Q: The target is a bacterial mRNA interferase: MRRGEIYLVNFGKKYNSEFGKIRPALIIQNDVANRNIDKVAFKGVTVMPMTSNSSGGDLRVKVLKRGNLEQTSEICINELCTLDVSRIELTVPLTTLSEEEMKEVETKLTKHLGL

The starting minibinder is: HHRTPGEREDDRRARAMARDLYDGLAAGRVDAAEAERGLEEILAQLERMGDEDSALVFRVHLNVARRGETITPEAREGYLHALRNLRRRIAARQ

A: All structures and binding changes here are computed predictions, not measurements.

Q: What does Gly68Arg/His81Phe do to the binder?

A: Binder Gly68, in a loop, has no steady contact. His81, on helix 4, hydrogen-bonds to the backbone of target Ile88 and rests against target Glu89 and Thr91. Computed binding goes down sharply, and no reliable pose emerges. Phenylalanine cannot make that hydrogen bond, but losing a flexible glycine could also matter.

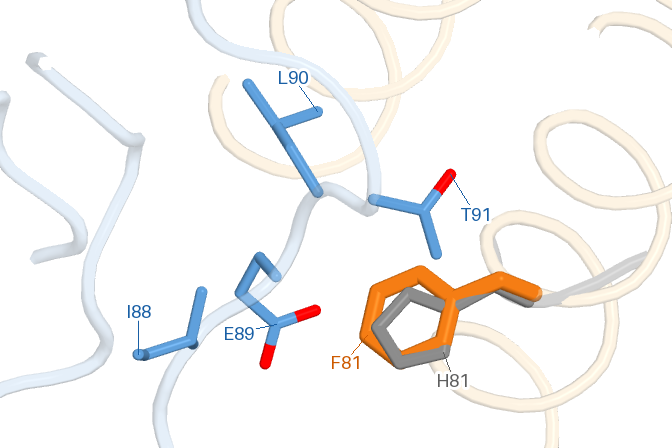
His81Phe overlaid on the earlier pose near target Ile88, Glu89 and Thr91, with the old side chain gray, the new orange and target residues blue. These views use one predicted model apiece and draw its polar contacts as dashes; the discussion ignores those that don't recur across predictions.

Q: What about Asn63Leu/Arg89Met?

A: Binder Asn63, on helix 3, hydrogen-bonds to target Glu70, and Arg89, on helix 4, forms a salt bridge with target Glu89. This candidate's computed binding falls steeply, leaving its placement uncertain. Nonpolar side chains probably make poor partners for those two carboxylates.

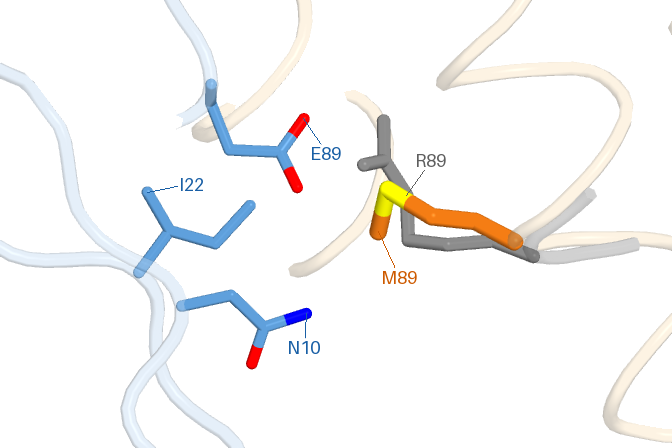
Arg89Met overlaid on the earlier pose, near target Ile22 and Glu89.

Q: And Arg67Asn/Arg89Ser?

A: Binder Arg67, on helix 3, hydrogen-bonds to target Asn68, while Arg89 pairs with target Glu89. There is a large drop in computed binding, with no dependable pose. Both replacements may be too short to reach the old partners.

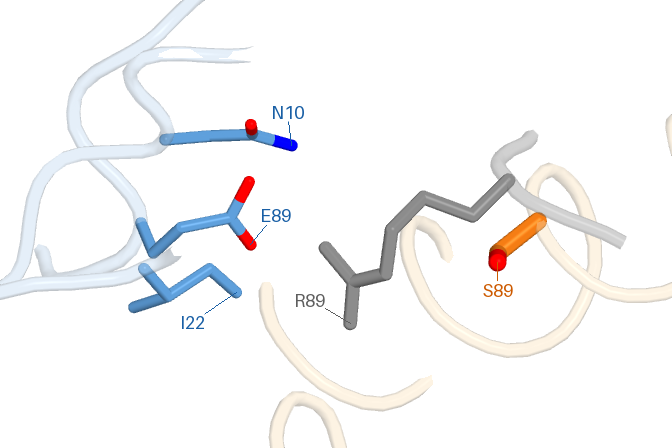
Arg89Ser beside target Asn10, Ile22 and Glu89.

Q: How does Asp53Asn/Arg67Val fare?

A: Binder Asp53, on helix 3, lies against target Lys21 and Ile22 and hydrogen-bonds to the latter's backbone; Arg67 bonds to target Asn68. Computed binding goes far down, and the complex is uncertain. Asparagine keeps aspartate's shape, so the missing charge may matter, as may valine's inability to replace arginine's bond.

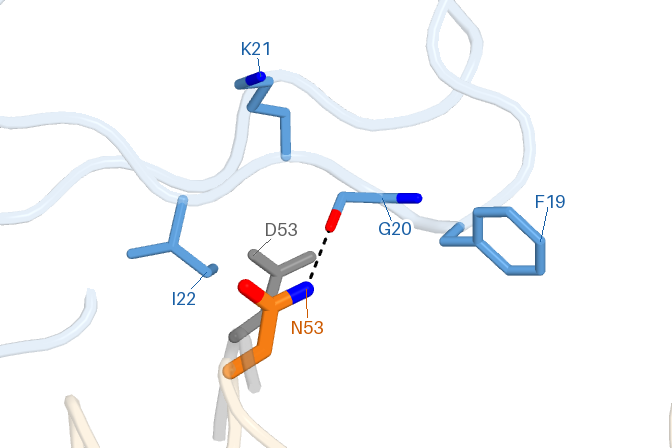
Asp53Asn beside target Lys21 and Ile22.

Q: What happens with Asp53Glu/Val57Trp?

A: Binder Asp53 and Val57, a helical turn apart, both touch target Ile22, and Val57 also meets target Glu89. Computed binding drops heavily. No pose is trustworthy, but the larger side chains plausibly crowd this patch.

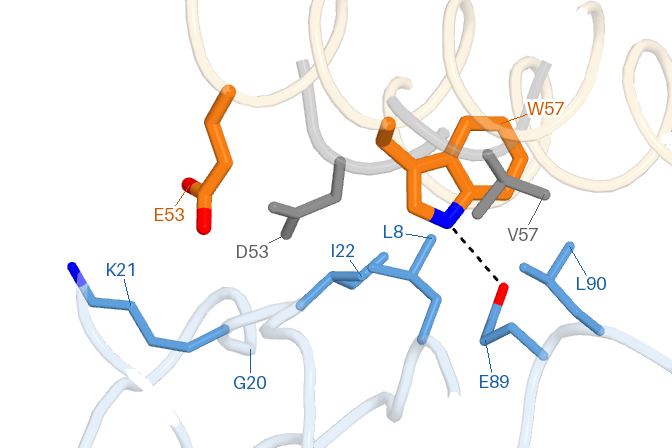
Asp53Glu/Val57Trp among target Leu8, Lys21, Ile22 and Glu89.

Q: And Arg59His/Asn85Met?

A: Binder Arg59, on helix 3, grazes target Glu70. Asn85, on helix 4, touches and hydrogen-bonds to target Glu89. The candidate loses much computed binding and has no settled placement. Giving up a charge and a hydrogen-bond donor near these acids may be responsible.

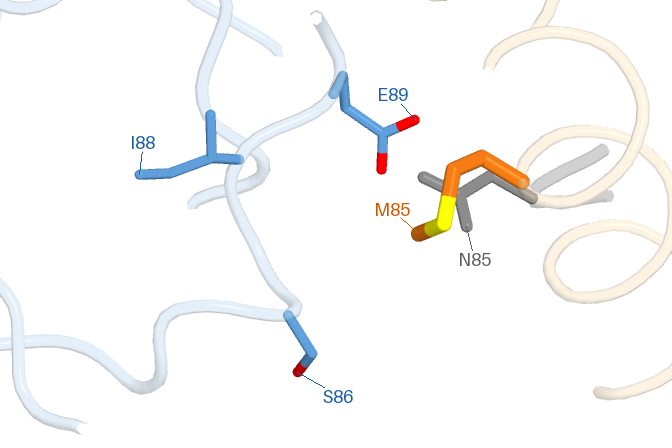
Asn85Met overlaid on the earlier pose, near target Ser86 and Glu89.

Q: What does Glu9Ala/Glu74Lys do?

A: Binder Glu9, on helix 1, has no steady contact, and Glu74, on helix 4, brushes target Thr91. Computed binding stays about level, so the starting design remains the current lead. Lys74 meets target Val92, Arg59 gains a salt bridge to target Glu70, and Asp53 moves its hydrogen bond from the backbone of target Ile22 to that of Lys21. These shifts apparently add up to little.

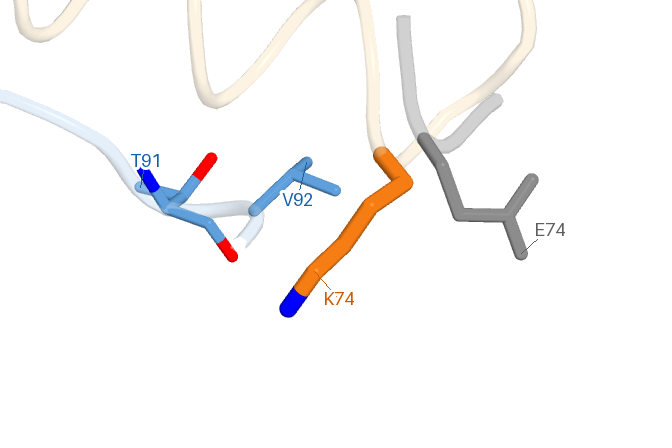
Glu74Lys beside target Thr91 and Val92.

Q: How about Asp53Tyr/Asn85Tyr?

A: Binder Asp53 bonds to the backbone of target Ile22, and Asn85 to target Glu89. Computed binding goes down a long way, without a reliable pose. Bulky rings may not fit where short polar groups sit.

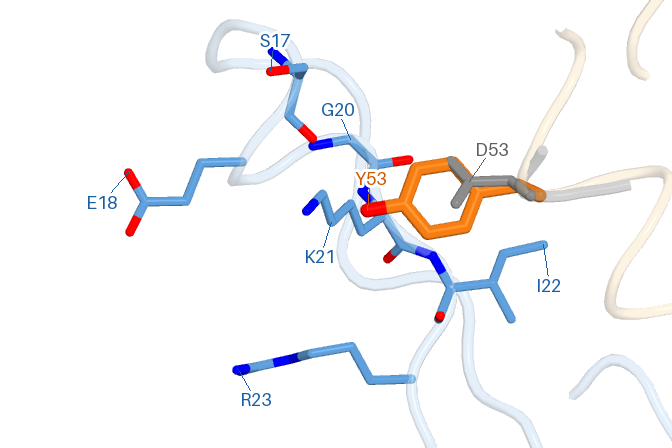
Asp53Tyr overlaid on the earlier pose, near target Gly20, Lys21 and Ile22.

Q: And Asn85Ile/Arg89Asn?

A: Both original binder residues engage target Glu89. A steep fall in computed binding follows, and placement is unclear. The likely cost is leaving that carboxylate without its hydrogen bond and positive partner.

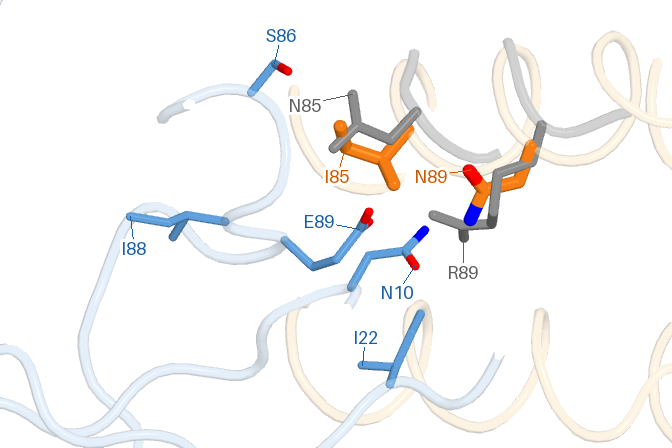
Asn85Ile/Arg89Asn overlaid on the earlier pose, near target Ser86 and Glu89.

Q: What comes of Asp53Thr/Glu77Phe?

A: Binder Asp53 contacts target Lys21 and Ile22, while Glu77, on helix 4, skims target Thr91. Computed binding is much lower, with no convincing pose. Losing aspartate's contacts is a plausible cause, though phenylalanine's effect cannot be separated out.

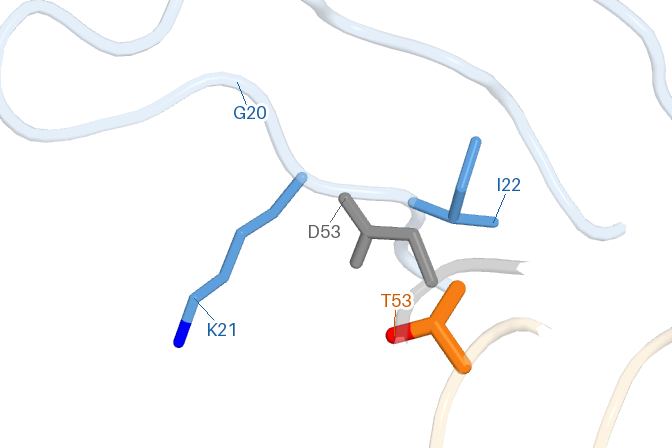
Asp53Thr beside target Gly20, Lys21 and Ile22.

Q: What about Leu56Tyr/Asn85Lys?

A: Binder Leu56, on helix 3, rests on target Leu8, and Asn85 bonds to target Glu89. Computed binding goes up, and this candidate becomes the current lead.

Tyr56 keeps target Leu8, reaches target Glu70 and Leu94, and hydrogen-bonds to the target backbone at Asn68 and Glu70. Lys85 stays against target Glu89 and bonds to the backbone of target Ser86. Elsewhere, Arg59 gains a salt bridge to target Glu70, Asn63 a bond to target Asn68, and Arg89 contact with target Ile22, while Val57 leaves target Glu89. Both new side chains seem to bring a polar tip to the target's backbone while preserving packing, but neither can be credited alone.

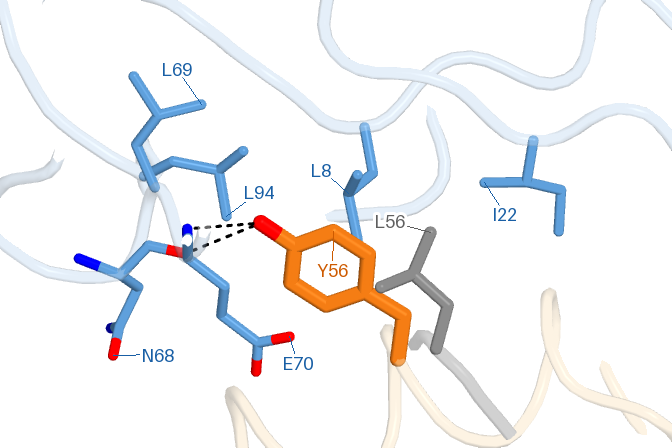
Leu56Tyr among target Leu8, Asn68, Glu70 and Leu94.

Q: And Arg15Leu/Ala82Gly?

A: Neither binder Arg15, on helix 1, nor Ala82, on helix 4, steadily touches the target. Computed binding rises, so both substitutions join the current lead. The new residues make no steady contact either, leaving the gain unexplained.

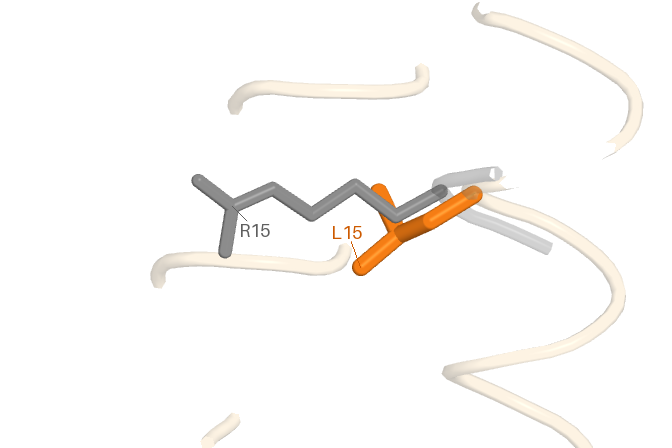
Arg15Leu, with no target residue near enough to draw.

Q: How does Asp53Leu/Val64Arg fare?

A: Binder Asp53 still bonds to the backbone of target Ile22, and Val64, on helix 3, grazes target Val92. Computed binding goes down. Leu53 lies against target Lys21 and Ile22 without the hydrogen bond, and Arg64 only brushes target Thr91 and Val92. His81 also loses its backbone bond, and Arg89 its contact with target Ile22. Packing alone may be an incomplete substitute for aspartate.

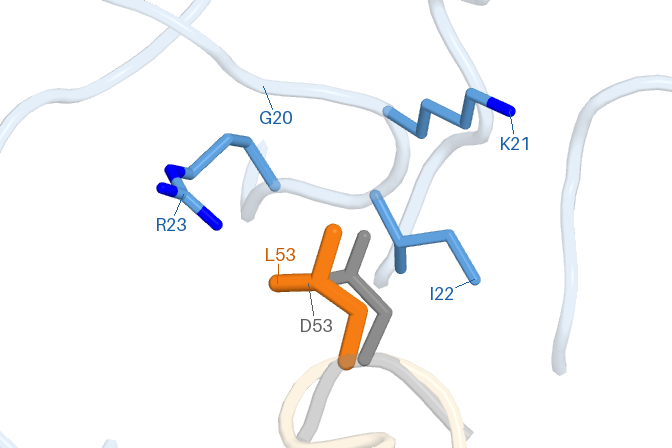
Asp53Leu beside target Lys21 and Ile22.

Q: What happens with Val64Glu/His81Phe?

A: Binder Val64 lightly touches target Val92; His81 bonds to the backbone of target Ile88 and meets target Thr91. Computed binding plunges. Glu64 has no steady partner, Phe81 instead meets target Lys39, and Lys85 stops resting on target Glu89, suggesting that the binder has shifted.

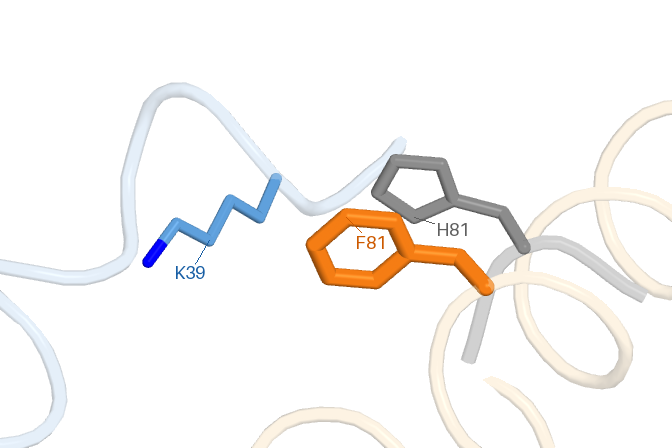
His81Phe near target Lys39, with the old binder overlaid on the new pose.

Q: And Val64Glu/Leu86Phe?

A: Binder Val64 skims target Val92, and Leu86, on helix 4, has no steady contact. Computed binding is essentially unchanged, and the current lead stays. Glu64 rests on target Val92, while Phe86 finds no steady partner. Val60 and His61 gain contact with target Leu94 and Leu90 respectively, perhaps offsetting the loss of His81's backbone bond and Arg89's contact with target Ile22. Since Val64Glu is tolerated here, His81Phe is the likelier cause of the previous drop, though probably through more than one lost bond.

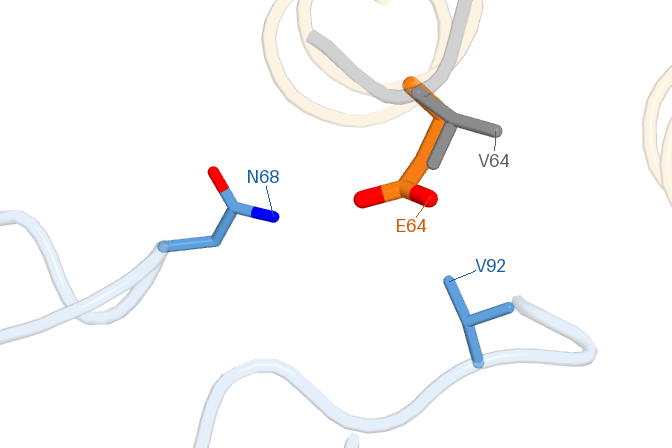
Val64Glu beside target Asn68 and Val92.

Q: What does Val57Lys/Asn63Lys do?

A: In the current lead, Val57 sits against target Leu8, Ile22 and Glu89, and Asn63 bonds to target Asn68. Computed binding goes down sharply, with no dependable pose. A long, charged side chain probably suits valine's largely nonpolar surroundings poorly.

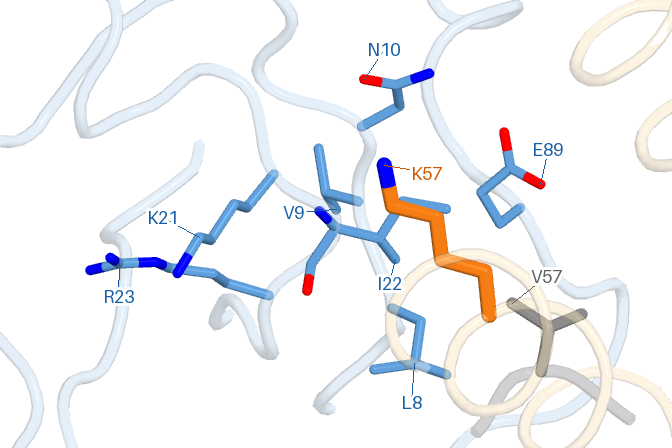
Val57Lys overlaid on the earlier pose, near target Leu8, Ile22 and Glu89.

Q: How about Val57Leu/His61Phe?

A: Binder Val57 occupies that same patch, and His61, on helix 3, just reaches target Leu90. The loss of computed binding is large, and placement is uncertain. Both replacements are hydrophobic but bigger, so space may be limiting.

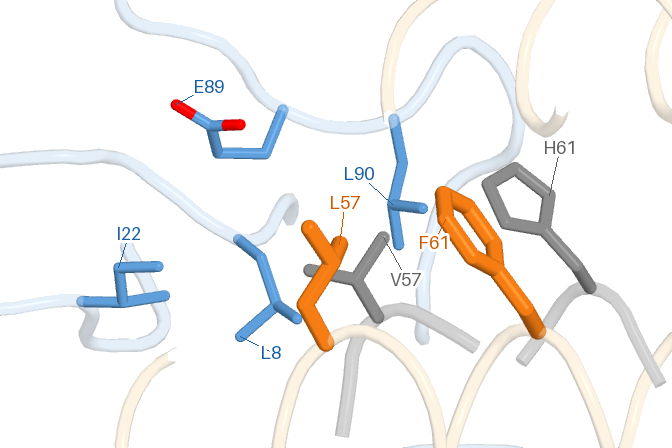
Val57Leu/His61Phe among target Leu8, Ile22, Glu89 and Leu90.

Q: And Arg59Asp/Arg89His?

A: These binder arginines form salt bridges with target Glu70 and Glu89 respectively, and Arg89 also touches target Ile22. Computed binding falls far below the current lead's, without a reliable pose. Aspartate likely repels target Glu70, while histidine is shorter than arginine and mostly neutral.

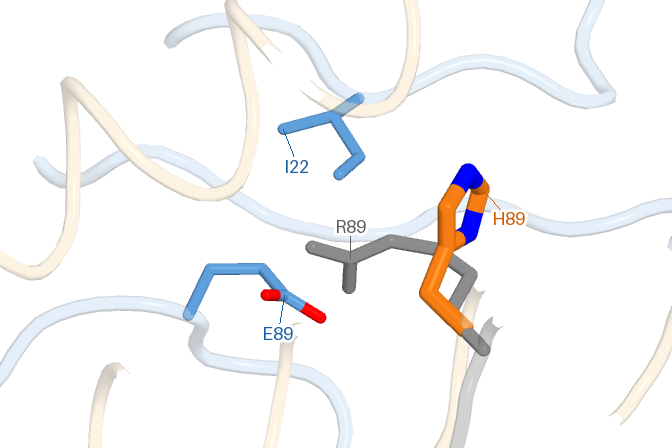
Arg89His overlaid on the earlier pose, near target Ile22 and Glu89.

Q: What about Val64Lys/Lys85Arg?

A: Binder Val64 grazes target Val92; Lys85 bonds to the backbone of target Ser86 and lies against target Glu89. Computed binding goes down greatly. Lys64 meets target Val92, and Val60 gains target Leu94. Arg85 keeps lysine's contacts and adds a salt bridge to target Glu89, while Arg89 loses its own. The arginines may compete for one carboxylate, though Val64Lys could contribute.

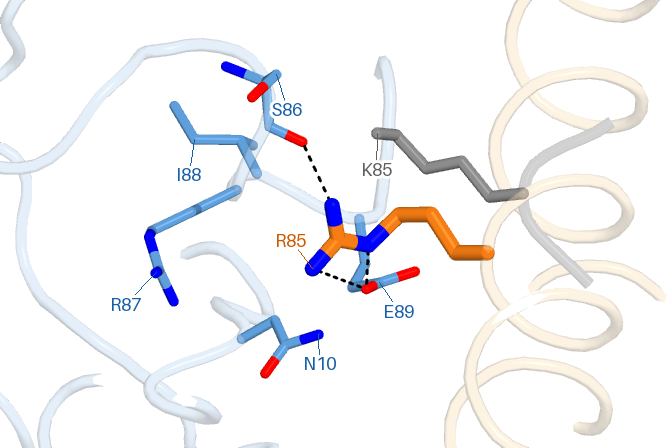
Lys85Arg beside target Ser86 and Glu89.

Q: Which design comes out best overall?

A: The one carrying Arg15Leu/Leu56Tyr/Ala82Gly/Asn85Lys, with computed binding far above the start: HHRTPGEREDDRRALAMARDLYDGLAAGRVDAAEAERGLEEILAQLERMGDEDSAYVFRVHLNVARRGETITPEAREGYLHGLRKLRRRIAARQ

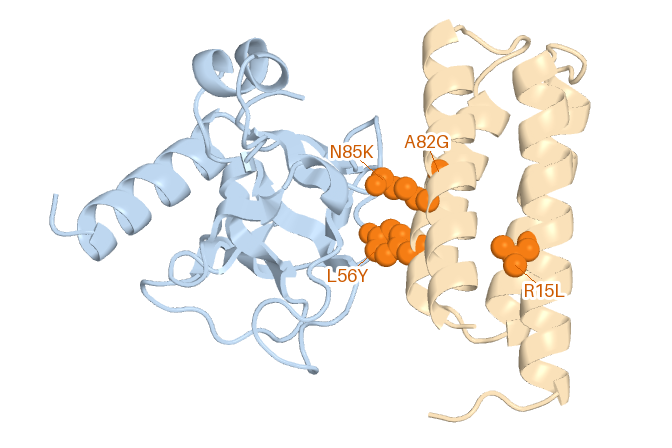
The final complex, with the target pale blue, the binder pale orange and side chains that differ from the start as orange spheres.

Q: What does this target want from a binder?

A: The predictions favor a nonpolar center ringed by polar contacts, carried by binder helices 3 and 4. In the center, compact Val57 fits against target Leu8 and Ile22, Val60 against target Leu90, and Tyr56 offers a ring to target Leu8 plus hydrogen bonds to the target backbone at Asn68 and Glu70.

Around it, they favor a short acid, Asp53, a polar ring, His81, and a long amine, Lys85, which bond to the target backbone at Ile22, Ile88 and Ser86 respectively. Binder Asn63 bonds to target Asn68, and Arg59 and Arg89 supply positive charges for target Glu70 and Glu89.

They disfavor candidates that replace binder Asp53 or Arg89, add bulk or charge at position 57, put phenylalanine at 81, or bring a second arginine to target Glu89. Because the substitutions come in pairs, each single-position preference remains an inference.